Q: What is the starting design, and how does it sit on the target?

The target, an autophagy-related protein from a viral metagenome: MFSRSKSSKSSSASMTKEFKERVPLEERKQQSKNILTKYPTSVPIYIDSSSMSKVIDKPKFVIPDGFTIGQLMISIRMRMKMNPATALFIFIDNHLIPVTKVISSMYESHKDEDGFMYICCSEENTFG

The starting antibody Fv: VH: QVQLKQSDAELVKPGASVKISCKASGYTLTSRGIHWVKQKPEQGLDWIGYIISKFDVIKYNEKFKDKVTLTADKSSSTASMHLNSLTSEDSAVYFCKRYIDVNDYWGQGTTLTVSS VL: DILMTQSHKFMSTSVGDRVSITCKASQDINVYLAWYQQKPGRSPKVLIYSATNRHTGVPDRFTGSGSGTDFTLTISNVQSEDLTDYFCQQTHVYPVTFGVGTKLELK

In silico complex, binder last:
């Protein structure tokens, strides 16, 4: 039996698109700058959970720059209170990222012009 | 490769001022900064402050705010620390360090000796 | 300011032994703790960052553990080149603060 098809909302609004449309670039730059100047070893990350069954209330994360993607995934699971049986996948620029990658090694090359590194989360590979 | 090369050791008289420089190579403007640390024998390490030239932001440890002035020259990728009104308590090894994630680089250190 | 306390200024050990160096923060610093090694006349070298993550090129005999306020650097199978100074650094909030260090000496 086929499950019901997912609604065609991939082109509607994502959390990232909504944030960038609502908050001007210069204000987003100031927000990331405030994080980078306030915290000694942290980087500003934006978690787009729009593909998840539950949306994160506070998508802006201040994450230790020495964390691996695996360590970040643990943090996301805890904040979203995810079921241990549910798979979590992490994407940057539509590429699945290995769990062993260190966030700081990716930040300078993958950060947006506004200074946030945008990370998309998926519970299932439903669009993959 | 990132390298931080500091200026040579200094011997100065009390009351004078000194400039210690730190040139970064293999590294240009980032959203991170150059930090400065003081190390005296048997007293451990003190964080002095940072300068992020990309943002024109400087932050000082309160205990050094009246002693130290941090500057940076973007064109030469050089950060400098100016110490004023020197006393024997300023005699120490001063390090610049790059605040970078997993590539935490320290300069070689600059020994400052304040002697009458 | 967050006070970082290393309870032992000196620790004696033998080559091949296992030793643990402790660092205590005066308040919760989560995992924002680094361990440094410093040899005489040299710049500090980071061993562990984010409390438990080994820096590139650091031998796996160096292990960091803890979170919150209590942190430990464990050196298994101590080598002669490990007989030097170790200090912790918190990077949770400014001002960044350091432990005064622990010197490993030959027993």
């Amino acid at each position: 039996m086929f499950s019901r098809s997912k609604s065609s909302k991939s082109s509607s609004a994502s959390m990232t698109k909504e944030f960038k449309e609502r908050v001007p670039l210069e204000e987003r730059k100031q927000q990331s700058k405030n994080i980078l100047t306030k915290y000694p070893t942290s980087v500003p990350i934006y978690i787009d959970s729009s593909s998840m069954s539950k949306v994160i209330d506070k998508p802006k994360f201040v994450i230790p720059d020495g964390f691996t993607i695996g360590q970040l995934m643990i943090s996301i699971r805890m904040r979203m209170k995810m079921n241990p049986a549910t798979a979590l996948f992490i994407f940057i620029d539509n590429h699945l990222i290995p769990v062993t990658k260190v966030i700081s090694s990716m930040y300078e090359s993958h950060k947006d012009e506004d200074g946030f590194m945008y990370i998309c989360c998926s519970e299932e590979n439903t669009f993959g | 490769q990132v390298q931080l090369k500091q200026s040579d050791a200094e011997l100065v008289k009390p009351g004078a001022s000194v400039k210690i420089s730190c040139k970064a190579s293999g590294y240009t403007l980032t959203s991170r900064g150059i930090h400065w640390v003081k190390q005296k024998p048997e007293q451990g390490l003190d964080w002095i402050g940072y300068i992020i030239s990309k943002f024109d932001v400087i932050k000082y440890n309160e205990k050094f705010k009246d002693k130290v002035t941090l500057t940076a020259d973007k064109s030469s990728s050089t950060a400098s620390m100016h110490l004023n009104s020197l006393t024997s308590e300023d005699s120490a090894v001063y390090f610049c360090k790059r605040y970078i994630d997993v590539n935490d680089y320290w300069g070689q250190g600059t020994t400052l000796t304040v002697s009458s | 300011d967050i006070l970082m306390t290393q309870s032992h200024k000196f620790m004696s050990t033998s080559v091949g032994d296992r030793v643990s160096i402790t660092c205590k923060a005066s308040q919760d610093i989560n995992v924002y703790l680094a361990w440094y090694q410093q040899k005489p006349g040299r710049s500090p070298k980071v061993l562990i960052y984010s409390a438990t993550n080994r820096h590139t090129g650091v031998p796996d005999r160096f292990t960091g553990s803890g979170s919150g306020t209590d942190f430990t650097l464990t050196i298994s199978n101590v080598q002669s080149e490990d007989l030097t100074d170790y200090f912790c650094q918190q990077t949770h909030v400014y001002p960044v603060t350091f432990g005064v260090g622990t010197k490993l000496e030959l027993k």

A: All structures and binding effects here are computed, not measured. Numbering is sequential along each chain; H: and L: mark the heavy and light chains, and unprefixed residues are the target's.

H:Phe55 lies against the helix bearing Lys33, Leu36 and Thr37, while H:Arg32 hydrogen-bonds to the Ser42 backbone and forms a salt bridge with Asp65. L:Tyr94 covers Lys38, Tyr39 and Pro40.

Q: What does the first trial, H:S31K, H:D101E and L:V93I, do?

A: It is predicted to destabilize the complex greatly. Originally, H:Ser31 hydrogen-bonds to Glu108 and H:Asp101 rests against Ser104. The variant has no reliable pose, so the cause is unclear.

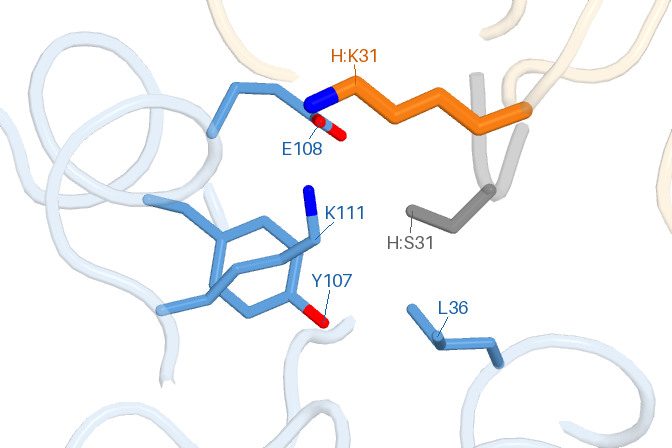
H:S31K overlaid on the earlier pose near Leu36 and Glu108, with the old side chain gray, the new orange and target residues blue. The close-ups each come from a single predicted structure, whose polar contacts are dashed; the text counts only contacts that most of the models share.

Q: What about L:V93K, L:Y94R and L:V96T in CDR-L3?

A: The modelled interaction gets weaker. The pose shifts, and L:Arg94 meets Ala85 instead of the patch around Pro40, which may prefer less polar partners.

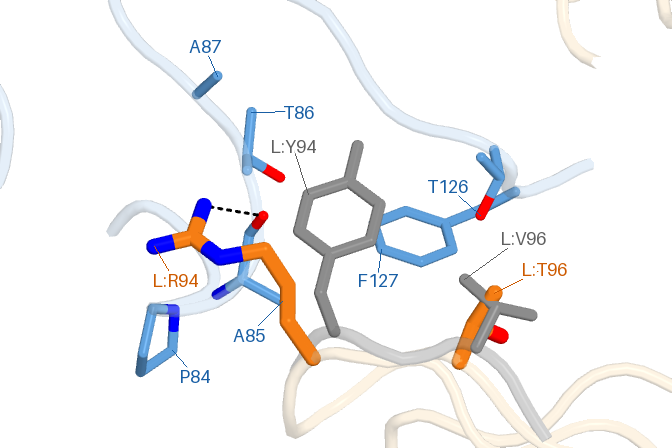
L:Y94R and L:V96T near Ala85 and Thr126, with the old binder overlaid on the new pose.

Q: And H:L29S, H:D101N and L:Y32K?

A: This outperforms the start in silico and becomes the current lead. H:Arg32 loses its salt bridge but gains a hydrogen bond to the Thr41 backbone, and H:Tyr99 settles against Asp65. H:Ser29 and H:Asn101 only graze the target, and L:Lys32 lacks the tyrosine's bond to Ser42. No single change can be credited.

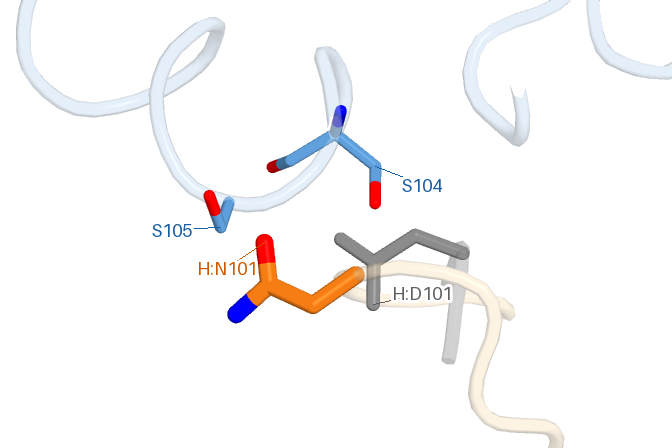
H:D101N near Ser104 and Ser105, with the old binder overlaid on the new pose.

Q: How do L:Y49Q, L:H92L and L:V93Y fare on that lead?

A: The predicted effect is strongly negative, with no dependable pose. Losing the framework L:Tyr49 contact with Gly66 could matter, as could crowding near Pro40.

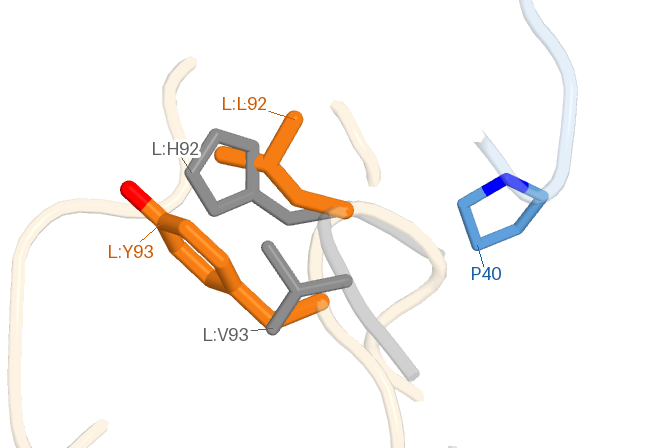
L:H92L and L:V93Y overlaid on the earlier pose beside Pro40.

Q: What happens with H:I34L, H:Y99R and H:V102G?

A: The modelled interaction gets much weaker. H:Leu34 makes no lasting contact. H:Arg99 forms a salt bridge with Asp65 and the H:Gly102 backbone bonds to Ser104, but H:Arg32 loses its bonds to the Leu36 and Thr41 backbone. Those losses may outweigh the gains.

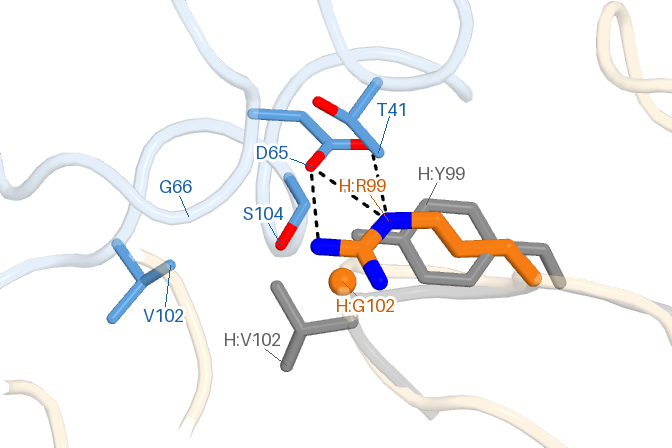
H:Y99R and H:V102G near Thr41, Asp65 and Ser104.

Q: And H:T30S with H:S31H in CDR-H1?

A: The pair is predicted to stabilize the complex and is carried forward. H:Ser30 has no stable contact. H:His31 gives up serine's hydrogen bond to Lys111 but reaches Tyr107 as well as Leu36, so its ring may cover this surface better. H:Asn101 also gains bonds to Ser104 and the Ser105 backbone.

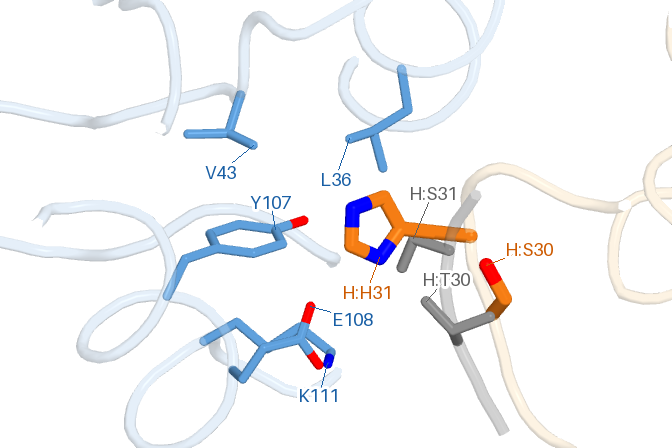
H:S31H and H:T30S near Leu36, Tyr107 and Glu108.

Q: What do H:Y27R, H:I52V and H:V102L do?

A: They underperform badly in silico. The first two lose faint contacts. H:Leu102 extends beyond Asp65 to Gly66 and Ser104, but H:Arg32 loses its Thr41 bond and CDR-L1 its packing against Pro64 and Phe67. The larger side chain may displace its neighbors.

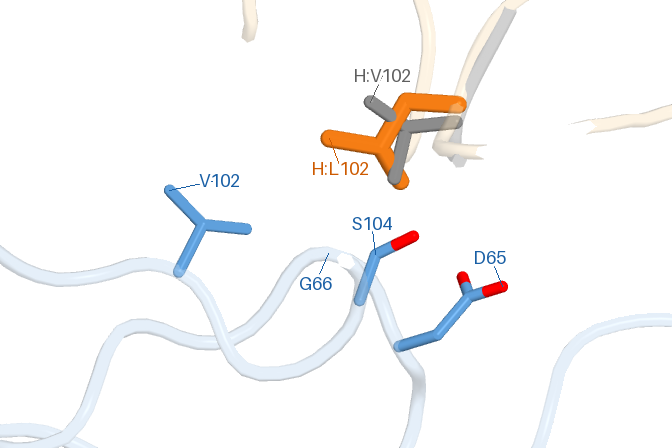
H:V102L beside Asp65, Gly66 and Ser104.

Q: How about H:R32K, H:K59S and H:N101L?

A: A large destabilization is predicted, and no credible pose emerges. In the current lead, H:Arg32 bonds to the backbone of Leu36, Tyr39, Thr41 and Ser42. Lysine keeps the charge but lacks arginine's broad array of donors, and leucine cannot replace the hydrogen bonds of H:Asn101. Either could contribute.

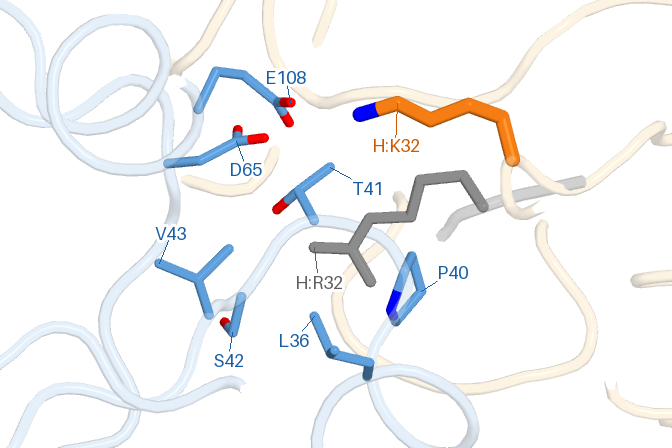
H:R32K overlaid on the earlier pose near Leu36, Thr41 and Ser42.

Q: What does L:Y94P do alone?

A: Its predicted effect is strongly negative, leaving the pose uncertain. Proline removes the aromatic ring covering Lys38, Tyr39 and Pro40, and may also distort the loop.

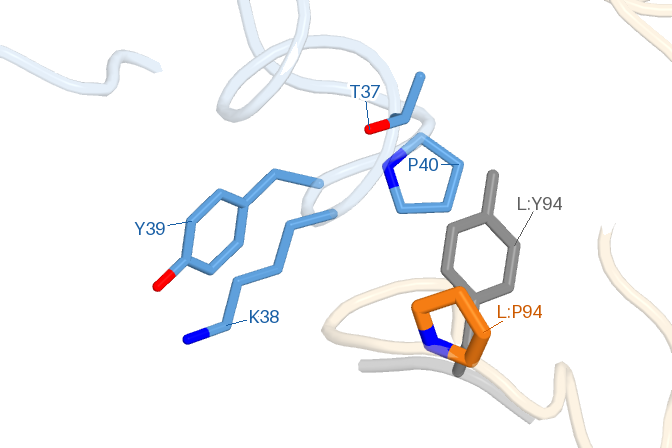
L:Y94P beside Lys38, Tyr39 and Pro40.

Q: And H:V102Y alone?

A: The modelled interaction weakens sharply, and the binder cannot be placed reliably. Valine fits against Asp65, where tyrosine is probably too bulky.

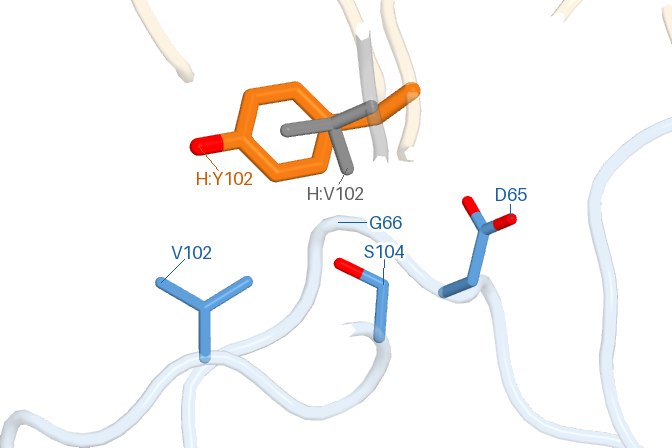
H:V102Y near Asp65, Gly66 and Ser104.

Q: What about H:N103I in CDR-H3?

A: The predicted effect is positive, and the change joins the current lead. Neither residue steadily touches the target, and L:Asn53 loses its bond to the Gly66 backbone, so the contacts do not explain the gain.

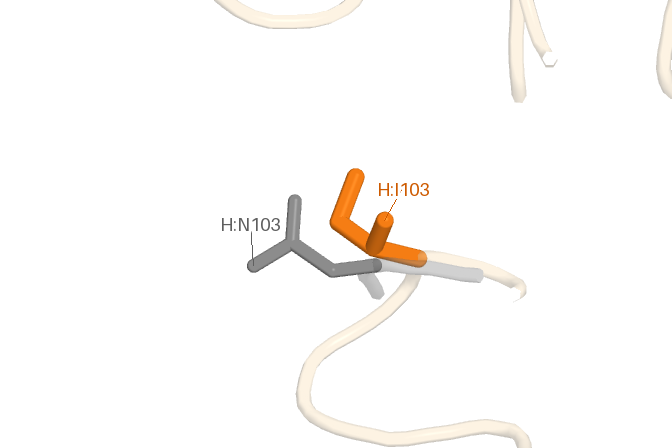
H:N103I, with no target residue close enough to draw.

Q: How do H:K59W and L:S50K fare?

A: They are predicted to destabilize the complex severely, with no trustworthy pose. The original residues only brush Thr37 and Gly66, respectively, and larger ones may not fit.

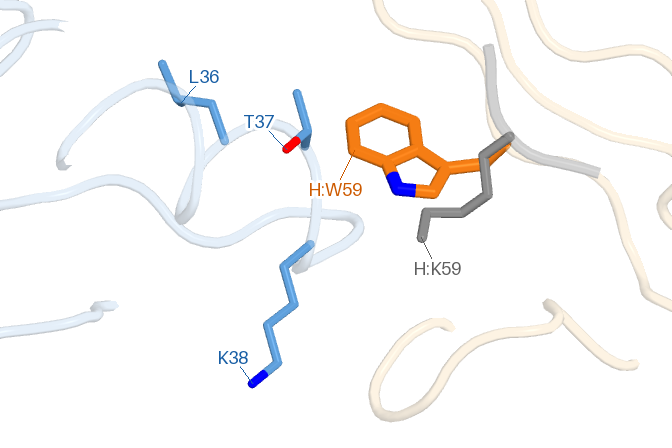
H:K59W overlaid on the earlier pose near Thr37 and Lys38.

Q: And H:R32I with H:Y50G?

A: This trial greatly underperforms in silico and yields no settled pose. Neither replacement has a side chain that can hydrogen-bond, so the likely cost is the H:Arg32 network together with the H:Tyr50 bond to the Thr37 backbone.

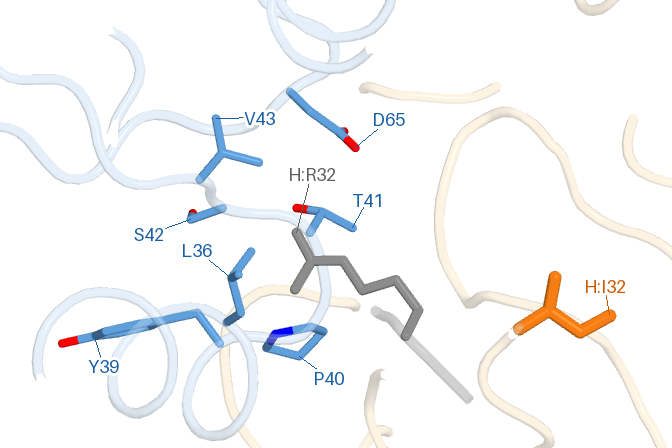
H:R32I overlaid on the earlier pose near Leu36, Tyr39, Thr41 and Ser42.

Q: What comes of H:H31S, L:H92L and L:V93E?

A: The modelled interaction gets far weaker. H:Ser31 still meets Leu36 and both light-chain positions still skim Pro40, so the contacts offer little explanation.

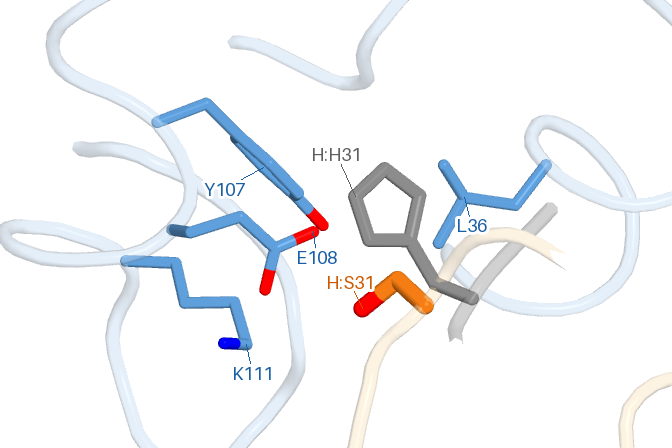
H:H31S near Leu36, Tyr107 and Glu108.

Q: Which design is best overall?

A: The one carrying H:L29S, H:T30S, H:S31H, H:D101N, H:N103I and L:Y32K. It far outperforms the start in silico, with a confidently predicted interface.

Its sequence: VH: QVQLKQSDAELVKPGASVKISCKASGYTSSHRGIHWVKQKPEQGLDWIGYIISKFDVIKYNEKFKDKVTLTADKSSSTASMHLNSLTSEDSAVYFCKRYINVIDYWGQGTTLTVSS VL: DILMTQSHKFMSTSVGDRVSITCKASQDINVKLAWYQQKPGRSPKVLIYSATNRHTGVPDRFTGSGSGTDFTLTISNVQSEDLTDYFCQQTHVYPVTFGVGTKLELK

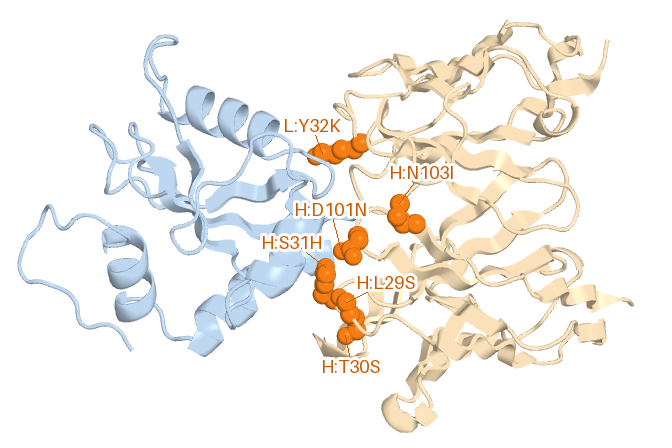
The final complex, with the target pale blue, the binder pale orange and changed side chains as orange spheres.

Q: What does this target want from a binder?

A: The predictions favor H:Arg32 donating hydrogen bonds to the backbone between Leu36 and Ser42, with aromatics around it: H:Tyr50 and H:Phe55 on the helix, L:Tyr94 over Pro40, and H:Tyr99 against Thr41 and Asp65. They also favor compact H:Val102 and, for unclear reasons, H:Ile103. H:His31 on Leu36 and polar H:Asn101 at Ser104 appear suitable, though neither is tested alone.

The clearest things to avoid are proline in place of L:Tyr94 and tyrosine in place of H:Val102. The combined changes also argue against replacing H:Arg32, or adding contacts at the expense of its backbone bonds.